# Designing a minibinder for a RiboL-PSP-HEPN domain-containing protein

The target is a RiboL-PSP-HEPN domain-containing protein from Pseudomonadota.

Target sequence: MFSVSFGSERREAKIRKIGEKDPTTAVIIAAVPFEWMLKRTILKLGQSPTSALREQLEQVYSISDRGNREGYLSIWRREVQPRFRQAALGTVLGKLTSIKDNAMAVRGRVVHGNGTVSDGKAHEAIELFLTSGEKLREFTLKNGDDLDSRLKTRIKERSD

Starting binder: SDEDLLELIRELAEDLLRDFDDDDDDDYDDDDDDGDPTDEFRRYIYSNFSEAYRRLAARQARS

Predicted complex (target, then binder):
């Protein structure tokens, strides 16, 4: 493999290396490529024009619209799930509550200082982020695209 | 060492920010970045890596 995924494998190895010394810090880092991979999966496999969908995905991280913004699950359900068989996000990731409770919530506790996160919980969160990213990669490949390739732009079909 | 880990964090941040720029495969239209629709996620990346860097640097100072 001429390695576009070479970058991804190197990122995962670097994250695990940090996790060997400081697992709670590595949780913070591991969440980033997972959320990027989730965003990228939606961009590659969604139905809407790329620019419009990218704008919606940016709103996921908006602090100023926090109460009104649409979340990843809602966007996935609208954009990806109707296109493919067995494509509910929980089906793709295996168990949605596990990633929510044992990775995302753990990262939140680390970042906000809400109690102590054990090394064991941090290691579990790191691996959940990394393996869930791999599940998104596999799902994308199965459905005719590749997270490691450049994004193909979908534009509005229009009568202009 | 902890210095090696700080370098790893820096390399990770640079790699991810580079990949996010390459994701915008529309064209290298260099005219207008003042409304860049990726600003929210880019801020999220910077925030997470800055926090991670701060934590690891503090760990190193205690050792």
């Amino acid at each position: 493999m001429f390695s576009v995924s070479f970058g991804s494998e190197r990122r995962e190895a670097k994250i695990r290396k940090i996790g060997e010394k400081d697992p709670t810090t590595a949780v913070i880092i591991a969440a980033v490529p997972f959320e990027w991979m989730l965003k990228r999966t939606i961009l590659k496999l969604g139905q809407s024009p790329t620019s419009a969908l990218r704008e919606q995905l940016e709103q996921v991280y908006s602090i100023s619209d926090r109460g009104n913004r649409e979340g990843y699950l809602s966007i996935w359900r609208r954009e990806v799930q109707p296109r493919f068989r067995q494509a509910a996000l929980g089906t793709v990731l295996g168990k949605l509550t596990s990633i929510k409770d044992n990775a995302m919530a753990v990262r939140g506790r680390v970042v906000h200082g809400n109690g102590t996160v054990s090394d064991g919980k941090a290691h579990e969160a790191i691996e959940l982020f990394l393996t869930s990213g791999e599940k998104l990669r596999e799902f994308t490949l199965k459905n005719g695209d590749d997270l490691d390739s450049r994004l193909k732009t979908r534009i509005k079909e229009r009568s202009d | 060492s902890d210095e090696d880990l700080l370098e790893l964090i820096r390399e990770l941040a640079e790699d991810l920010l580079r990949d996010f720029d390459d994701d915008d495969d529309d064209d290298y239209d260099d005219d207008d970045d003042d409304g860049d629709p990726t600003d929210e996620f880019r801020r999220y990346i910077y925030s997470n890596f800055s926090e991670a860097y701060r934590r690891l640097a503090a760990r190193q100072a205690r050792s």

All structures and binding changes here are computed predictions, not measurements.

## The first helix and the loop

Does D19E improve recognition of the target? No, predicted recognition is essentially unchanged. The longer glutamate keeps the aspartate's salt bridge to target R11 but loses its contact with target W36. The starting binder remains the working design.

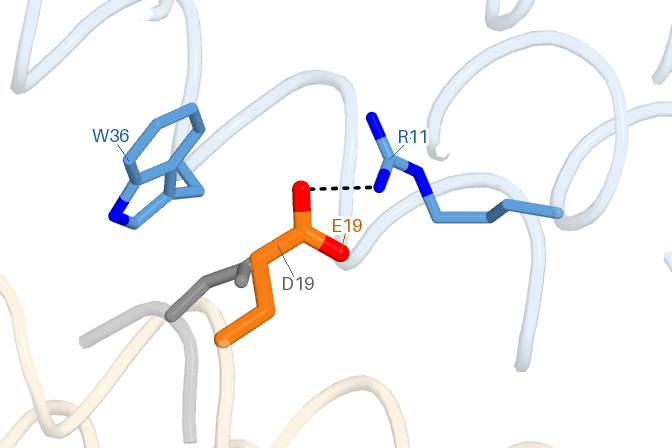
D19E near target R11 and W36, with the old side chain gray, the new one orange and target residues blue. Throughout, dashed lines are the polar contacts of just the one model drawn; the text follows the consensus of the predictions, so the two can differ.

How is binding affected by D22Q/Y28W in the binder's loop? Hardly at all, in the prediction, so neither replacement is kept. Binder D22 only grazes target R150, and glutamine finds no steady partner. Tryptophan brushes target L151 and T153 where tyrosine had no lasting contact, apparently too lightly to matter.

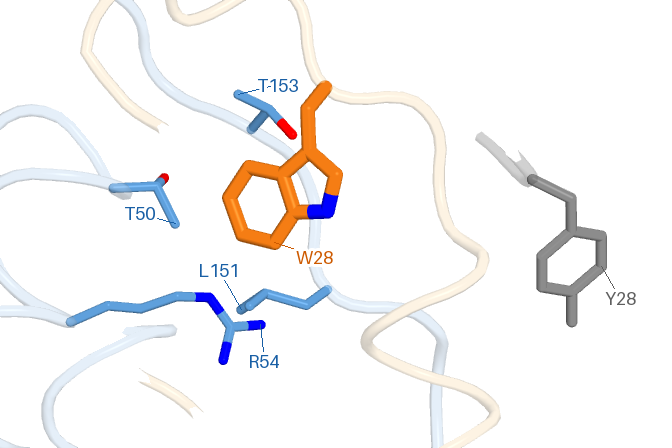
Y28W near target T50, R54, L151 and T153, with the old binder laid onto the new pose.

## Along both helices

Is D19E/N48T worth making? Probably, yes: a gain in binding is predicted, and this becomes the working design. Binder E19 again pairs with target R11. On the second helix, threonine gives up asparagine's hydrogen bond to target R107 but still packs against target I28 and V32, nonpolar neighbors that may suit its methyl group. Binder F20 also gains contacts with target R11 and P33. Since D19E alone changed little, N48T likely matters, by itself or in combination.

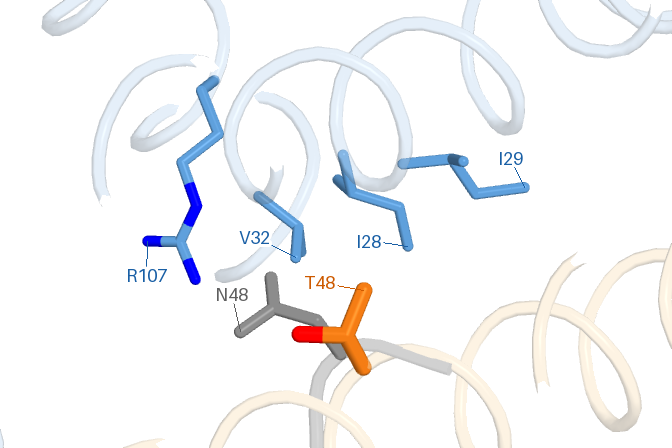
N48T beside target I28, I29, V32 and R107.

Compared with the working design, does D15W/R55I bind better? No, predicted binding declines sharply, and the pair is discarded. Binder D15 had a salt bridge to target K14, and binder R55 a hydrogen bond to the backbone of target V110. Neither new side chain can form a salt bridge, and isoleucine's offers no hydrogen bond. With no reliable pose for the variant, the cause stays uncertain.

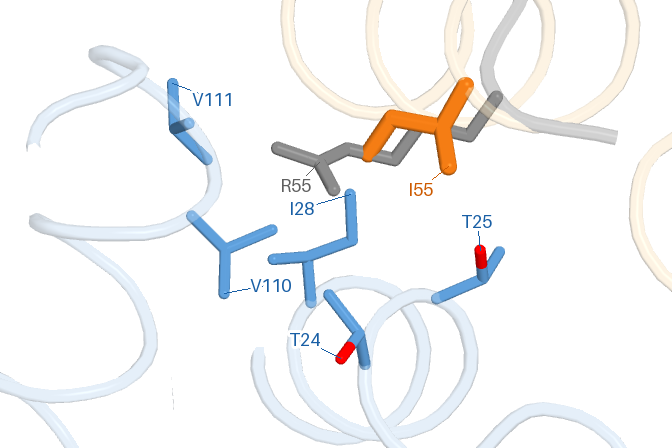
R55I with target T24, T25, I28, V110 and V111.

Does binding get worse or better with L8F/E11K? Much worse, the prediction says, so both are dropped. Binder L8 lies against target K14, K17 and I18, whereas phenylalanine holds only K17. Lysine at binder position 11 turns a salt bridge with target K14 into a faint contact between like charges. Either change could be responsible.

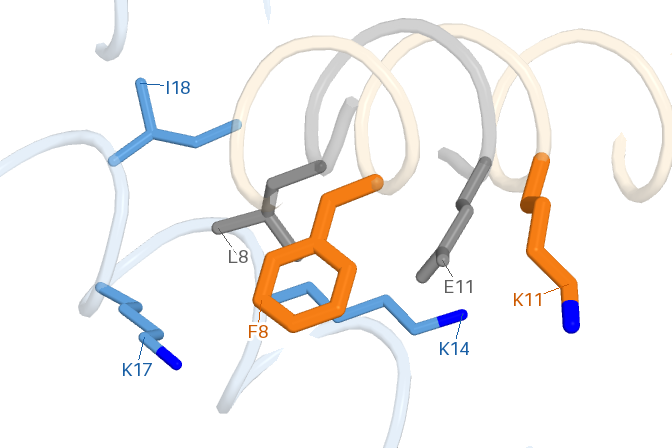
L8F/E11K facing target K14, K17 and I18.

Does T38D/L56G improve recognition? No, modelled recognition is about the same, and the working design stands. In the loop, aspartate turns threonine's glancing contacts into a salt bridge with target R54. On the second helix, glycine gives up most of leucine's contact with target D22. The effects may cancel, or both may be small.

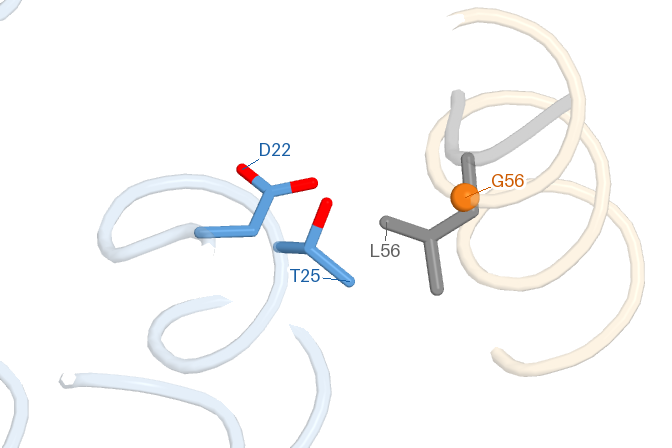
L56G near target D22 and T25.

How is binding affected by L16F? Positively, in the prediction, and L16F joins the working design. On the first helix, leucine touches target R11 and V32; phenylalanine keeps both and adds target I29 and P33. The larger ring probably fills this mostly nonpolar patch better. Nearby, binder D15 switches its salt bridge from target K14 to R11, while binder E19 loses its own.

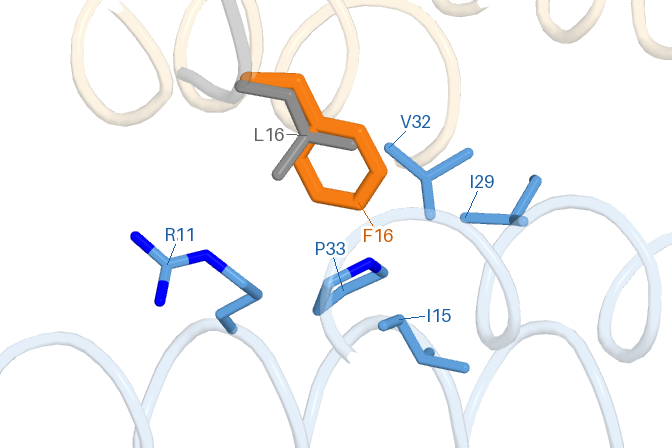
L16F among target R11, I15, I29, V32 and P33.

Is E40S/Y44R worth adding to the second helix? Not for binding, as no real change is expected, and it is left out. Serine still hydrogen-bonds to target E58, though without glutamate's packing on target E58 and S62. Binder Y44 rests against target V32 and E35 and hydrogen-bonds to the latter. Arginine instead forms a salt bridge with E35, but nears the positive target R107, which may offset the benefit.

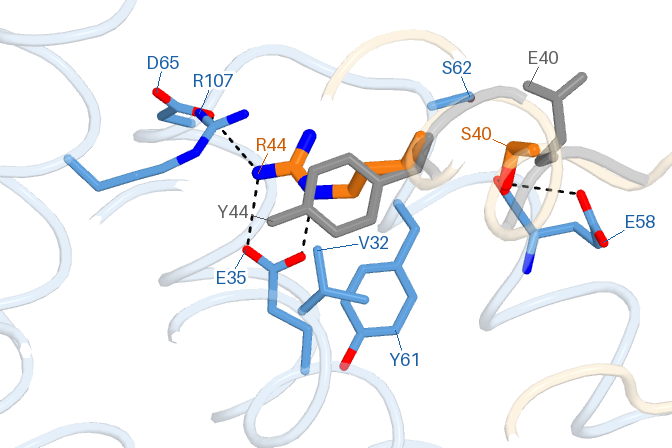
E40S/Y44R with target V32, E35, E58, Y61, S62, D65 and R107.

Against the working design, does L12D show improved binding? No, predicted binding falls steeply, so leucine stays. It packs against target R11, K14 and I15 from the first helix. Aspartate gains a salt bridge to R11, but that packing goes, the pose shifts and binder F16 loses target I29. Even among positive residues, this position seems to need nonpolar bulk.

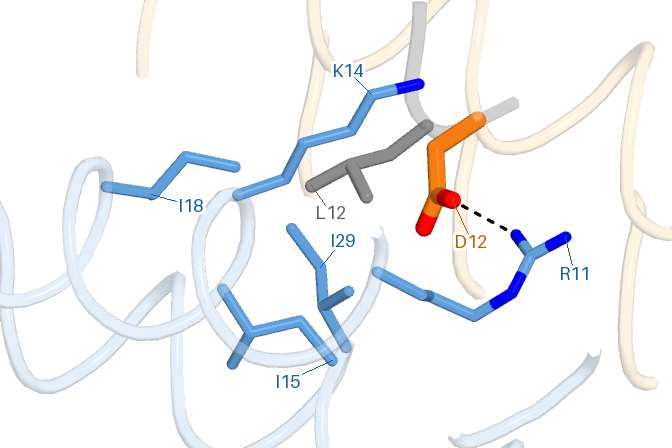
L12D beside target R11, K14, I15, I18 and I29.

## The binder's N-terminus, loop and second helix

Does binding get worse or better with D2Y/Y28P? Far worse, most likely: the prediction yields no trustworthy pose, and the pair is set aside. Neither binder D2, at the start of the first helix, nor binder Y28, in the loop, touches the target steadily, so the contacts do not explain this.

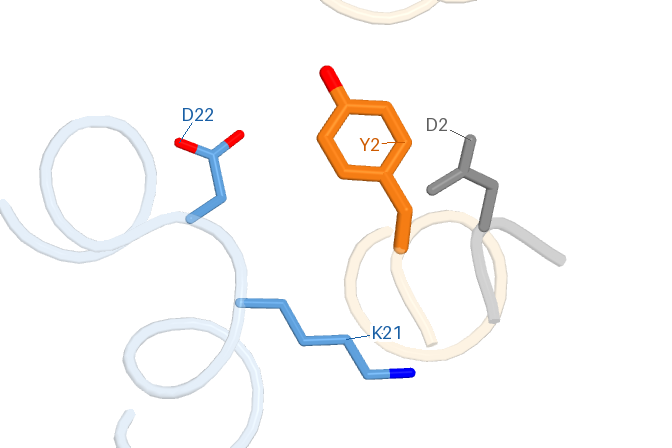
D2Y near target K21 and D22, with the variant laid onto the earlier design's pose.

Does D23W/F41L improve recognition? No, computed recognition worsens greatly, and neither is kept. In the loop, tryptophan trades aspartate's salt bridge with target R150 for packing on target W36 and R54. On the second helix, binder F41 contacts target V32, E35, W36, K39 and Y61, while leucine reaches only W36. Losing the ring looks costly, but binder D22 also loses salt bridges to target K39 and R40, so the blame cannot be divided.

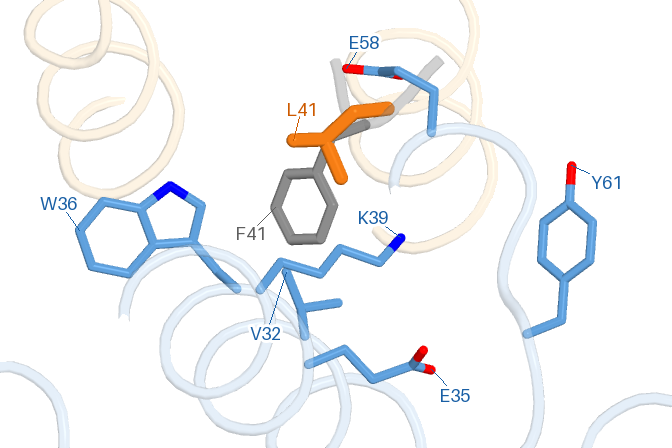
F41L among target V32, E35, W36, K39, E58 and Y61.

How is binding affected by P37F/Y44R? Very negatively, by prediction, and the working design is unchanged. The loop's proline has no steady target contact; phenylalanine meets target W36, K39, R40, L43 and R54, and the pose shifts. Binder R44 again pairs with target E35, now close to the like charge of target K39. Y44R was tolerated alongside E40S, so suspicion leans toward P37F, whose new contacts may come at the expense of the original fit.

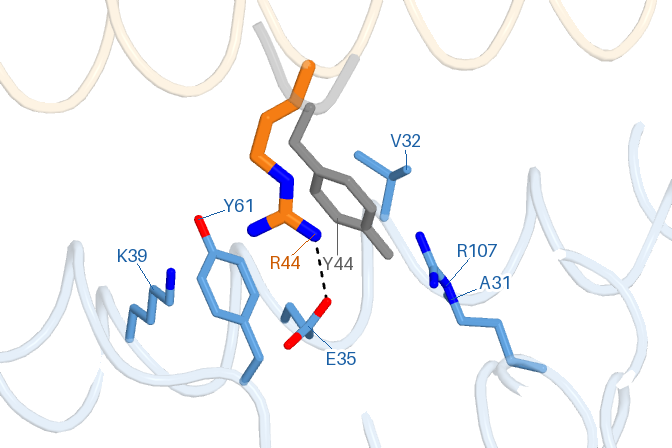
Y44R with target A31, V32, E35, K39, Y61 and R107.

Is E40S/L56V worth making? Not for binding, which is expected to hold level, so the pair is not carried forward. Serine again preserves hydrogen bonding to target E58. Valine just brushes target D22 and T25, where leucine now has no steady contact. Both binder positions appear fairly forgiving.

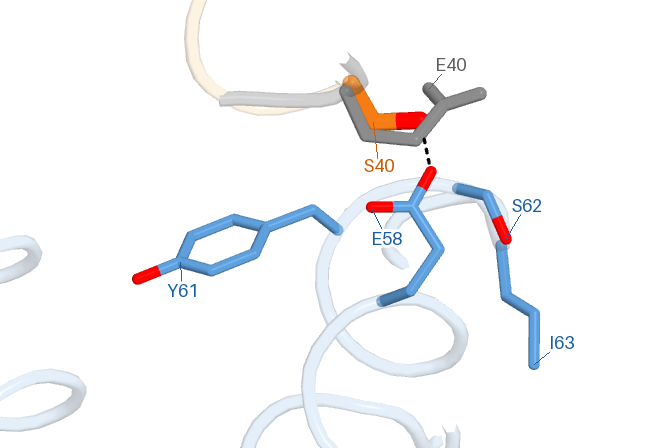
E40S near target E58, Y61, S62 and I63.

Compared with the working design, does Y44R/F49Y bind better? No, predicted binding drops heavily, no dependable pose emerges, and both are rejected. Arginine removes the binder ring that lay against target V32 and E35. Tyrosine adds a hydroxyl to binder F49, which packed on target I29. A polar group may be unwelcome there, though the trial does not separate the two replacements.

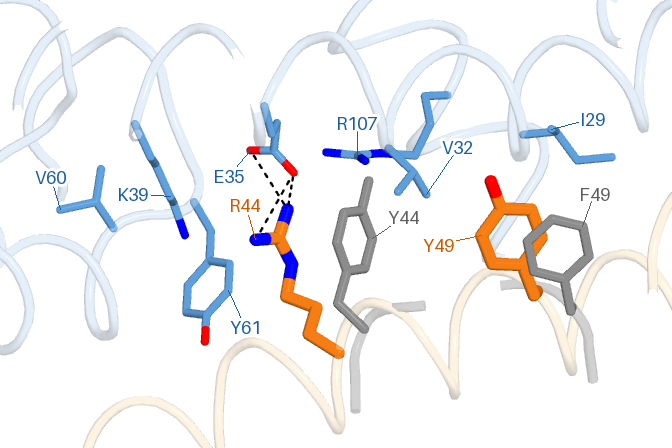
Y44R/F49Y with target I29, V32, E35, K39, V60, Y61 and R107.

## Across the helical face

Does binding get worse or better with L12D/P37F? Much worse, as modelled, and neither is adopted. Aspartate only skims target R11, K14, I15 and I29, in place of leucine's firm packing. Binder F37 adds contacts with target W36, K39, L43 and R54, but the pose shifts again. L12D alone caused a large predicted loss, and P37F does not rescue it.

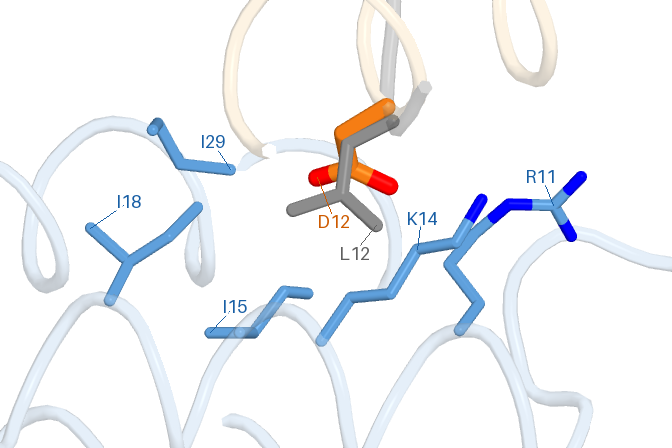
L12D near target R11, K14, I15, I18 and I29.

Does A52Y/R55F improve recognition? No, predicted recognition is far poorer, with no convincing pose, so the pair is dropped. Binder A52 lies just within reach of target T25, I28 and I29, perhaps leaving too little room for tyrosine. Binder R55 packs on target T25 and donates a hydrogen bond to target T24, which a phenylalanine side chain cannot do.

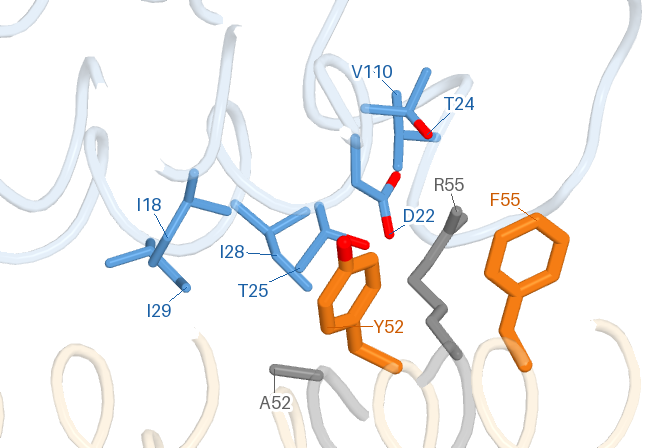
A52Y/R55F with target I18, D22, T24, T25, I28, I29 and V110, the variant laid onto the earlier design's pose.

How is binding affected by F20M/R55K? It is predicted to weaken greatly, and both original residues stay. Binder F20, at the start of the loop, spans target R11, V32, P33 and W36; methionine retains only W36. Lysine preserves arginine's charge but leaves target T24 and T25 for V110. Ring shape, arginine's hydrogen bonding or both may matter.

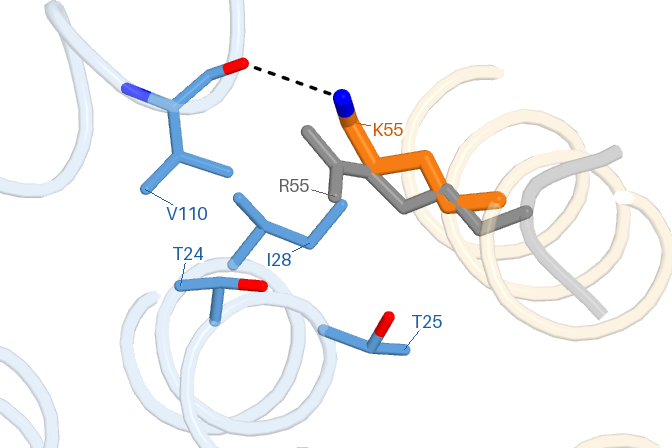
R55K near target T24, T25, I28 and V110.

Is D2Y worth making on its own? Probably not: binding is predicted to fall sharply, no reliable pose is found, and aspartate stays. This replacement could thus account for the D2Y/Y28P result by itself. Since binder D2 has no steady target contact in the working design, the contacts leave the loss unexplained.

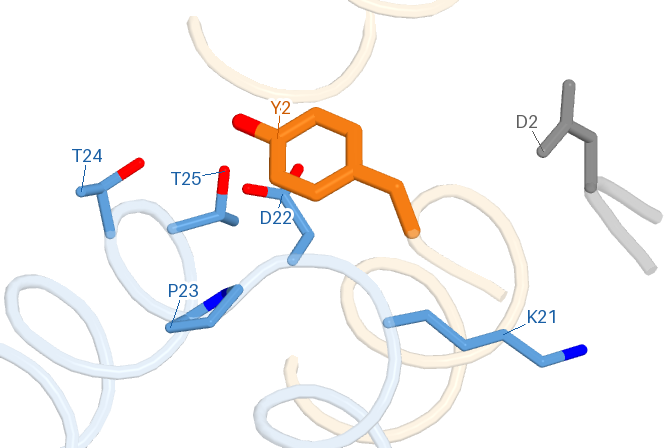
D2Y with target K21, D22, P23, T24 and T25, the variant laid onto the earlier design's pose.

## The resulting interface

The best design carries L16F/D19E/N48T. It is predicted to bind far better than the starting binder, with a confidently modelled interface.

Final binder: SDEDLLELIRELAEDFLREFDDDDDDDYDDDDDDGDPTDEFRRYIYSTFSEAYRRLAARQARS

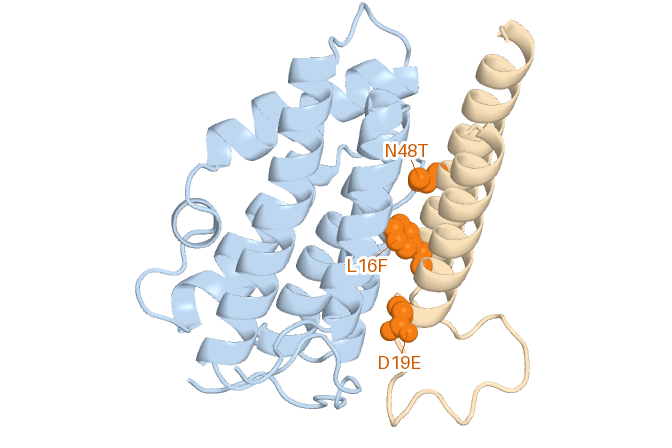
The final complex, with the target pale blue, the binder pale orange and side chains that differ from the start as orange spheres.

The predictions favor a nonpolar center over target I28, I29, V32, P33 and W36, covered by phenylalanines at binder positions 16, 20, 41 and 49 and threonine at 48. Leucines at binder positions 8 and 12 extend the packing toward target I15 and I18. Single replacements support a ring at 16 and leucine over aspartate at 12; the other packing preferences rest on paired changes.

Around that center, the favored design sets acidic side chains against positive target residues: binder E11 with K14, D15 with R11, and the loop's D22, D23 and D24 with K39, R40, R150 and R54. Binder Y44 hydrogen-bonds to target E35, and binder R55 to target T24. Every variant lacking R55 fared much worse in prediction, though each carried a second replacement. Binder positions 19, 40 and 56 seem more flexible.

The predictions argue against aspartate at binder position 12 and tyrosine at 2. Less certainly, they disfavor lysine at 11, large rings at 37 or 52, and removing the rings at 20 or 41. A new salt bridge or extra contact appears to be a poor trade when it disturbs the central packing.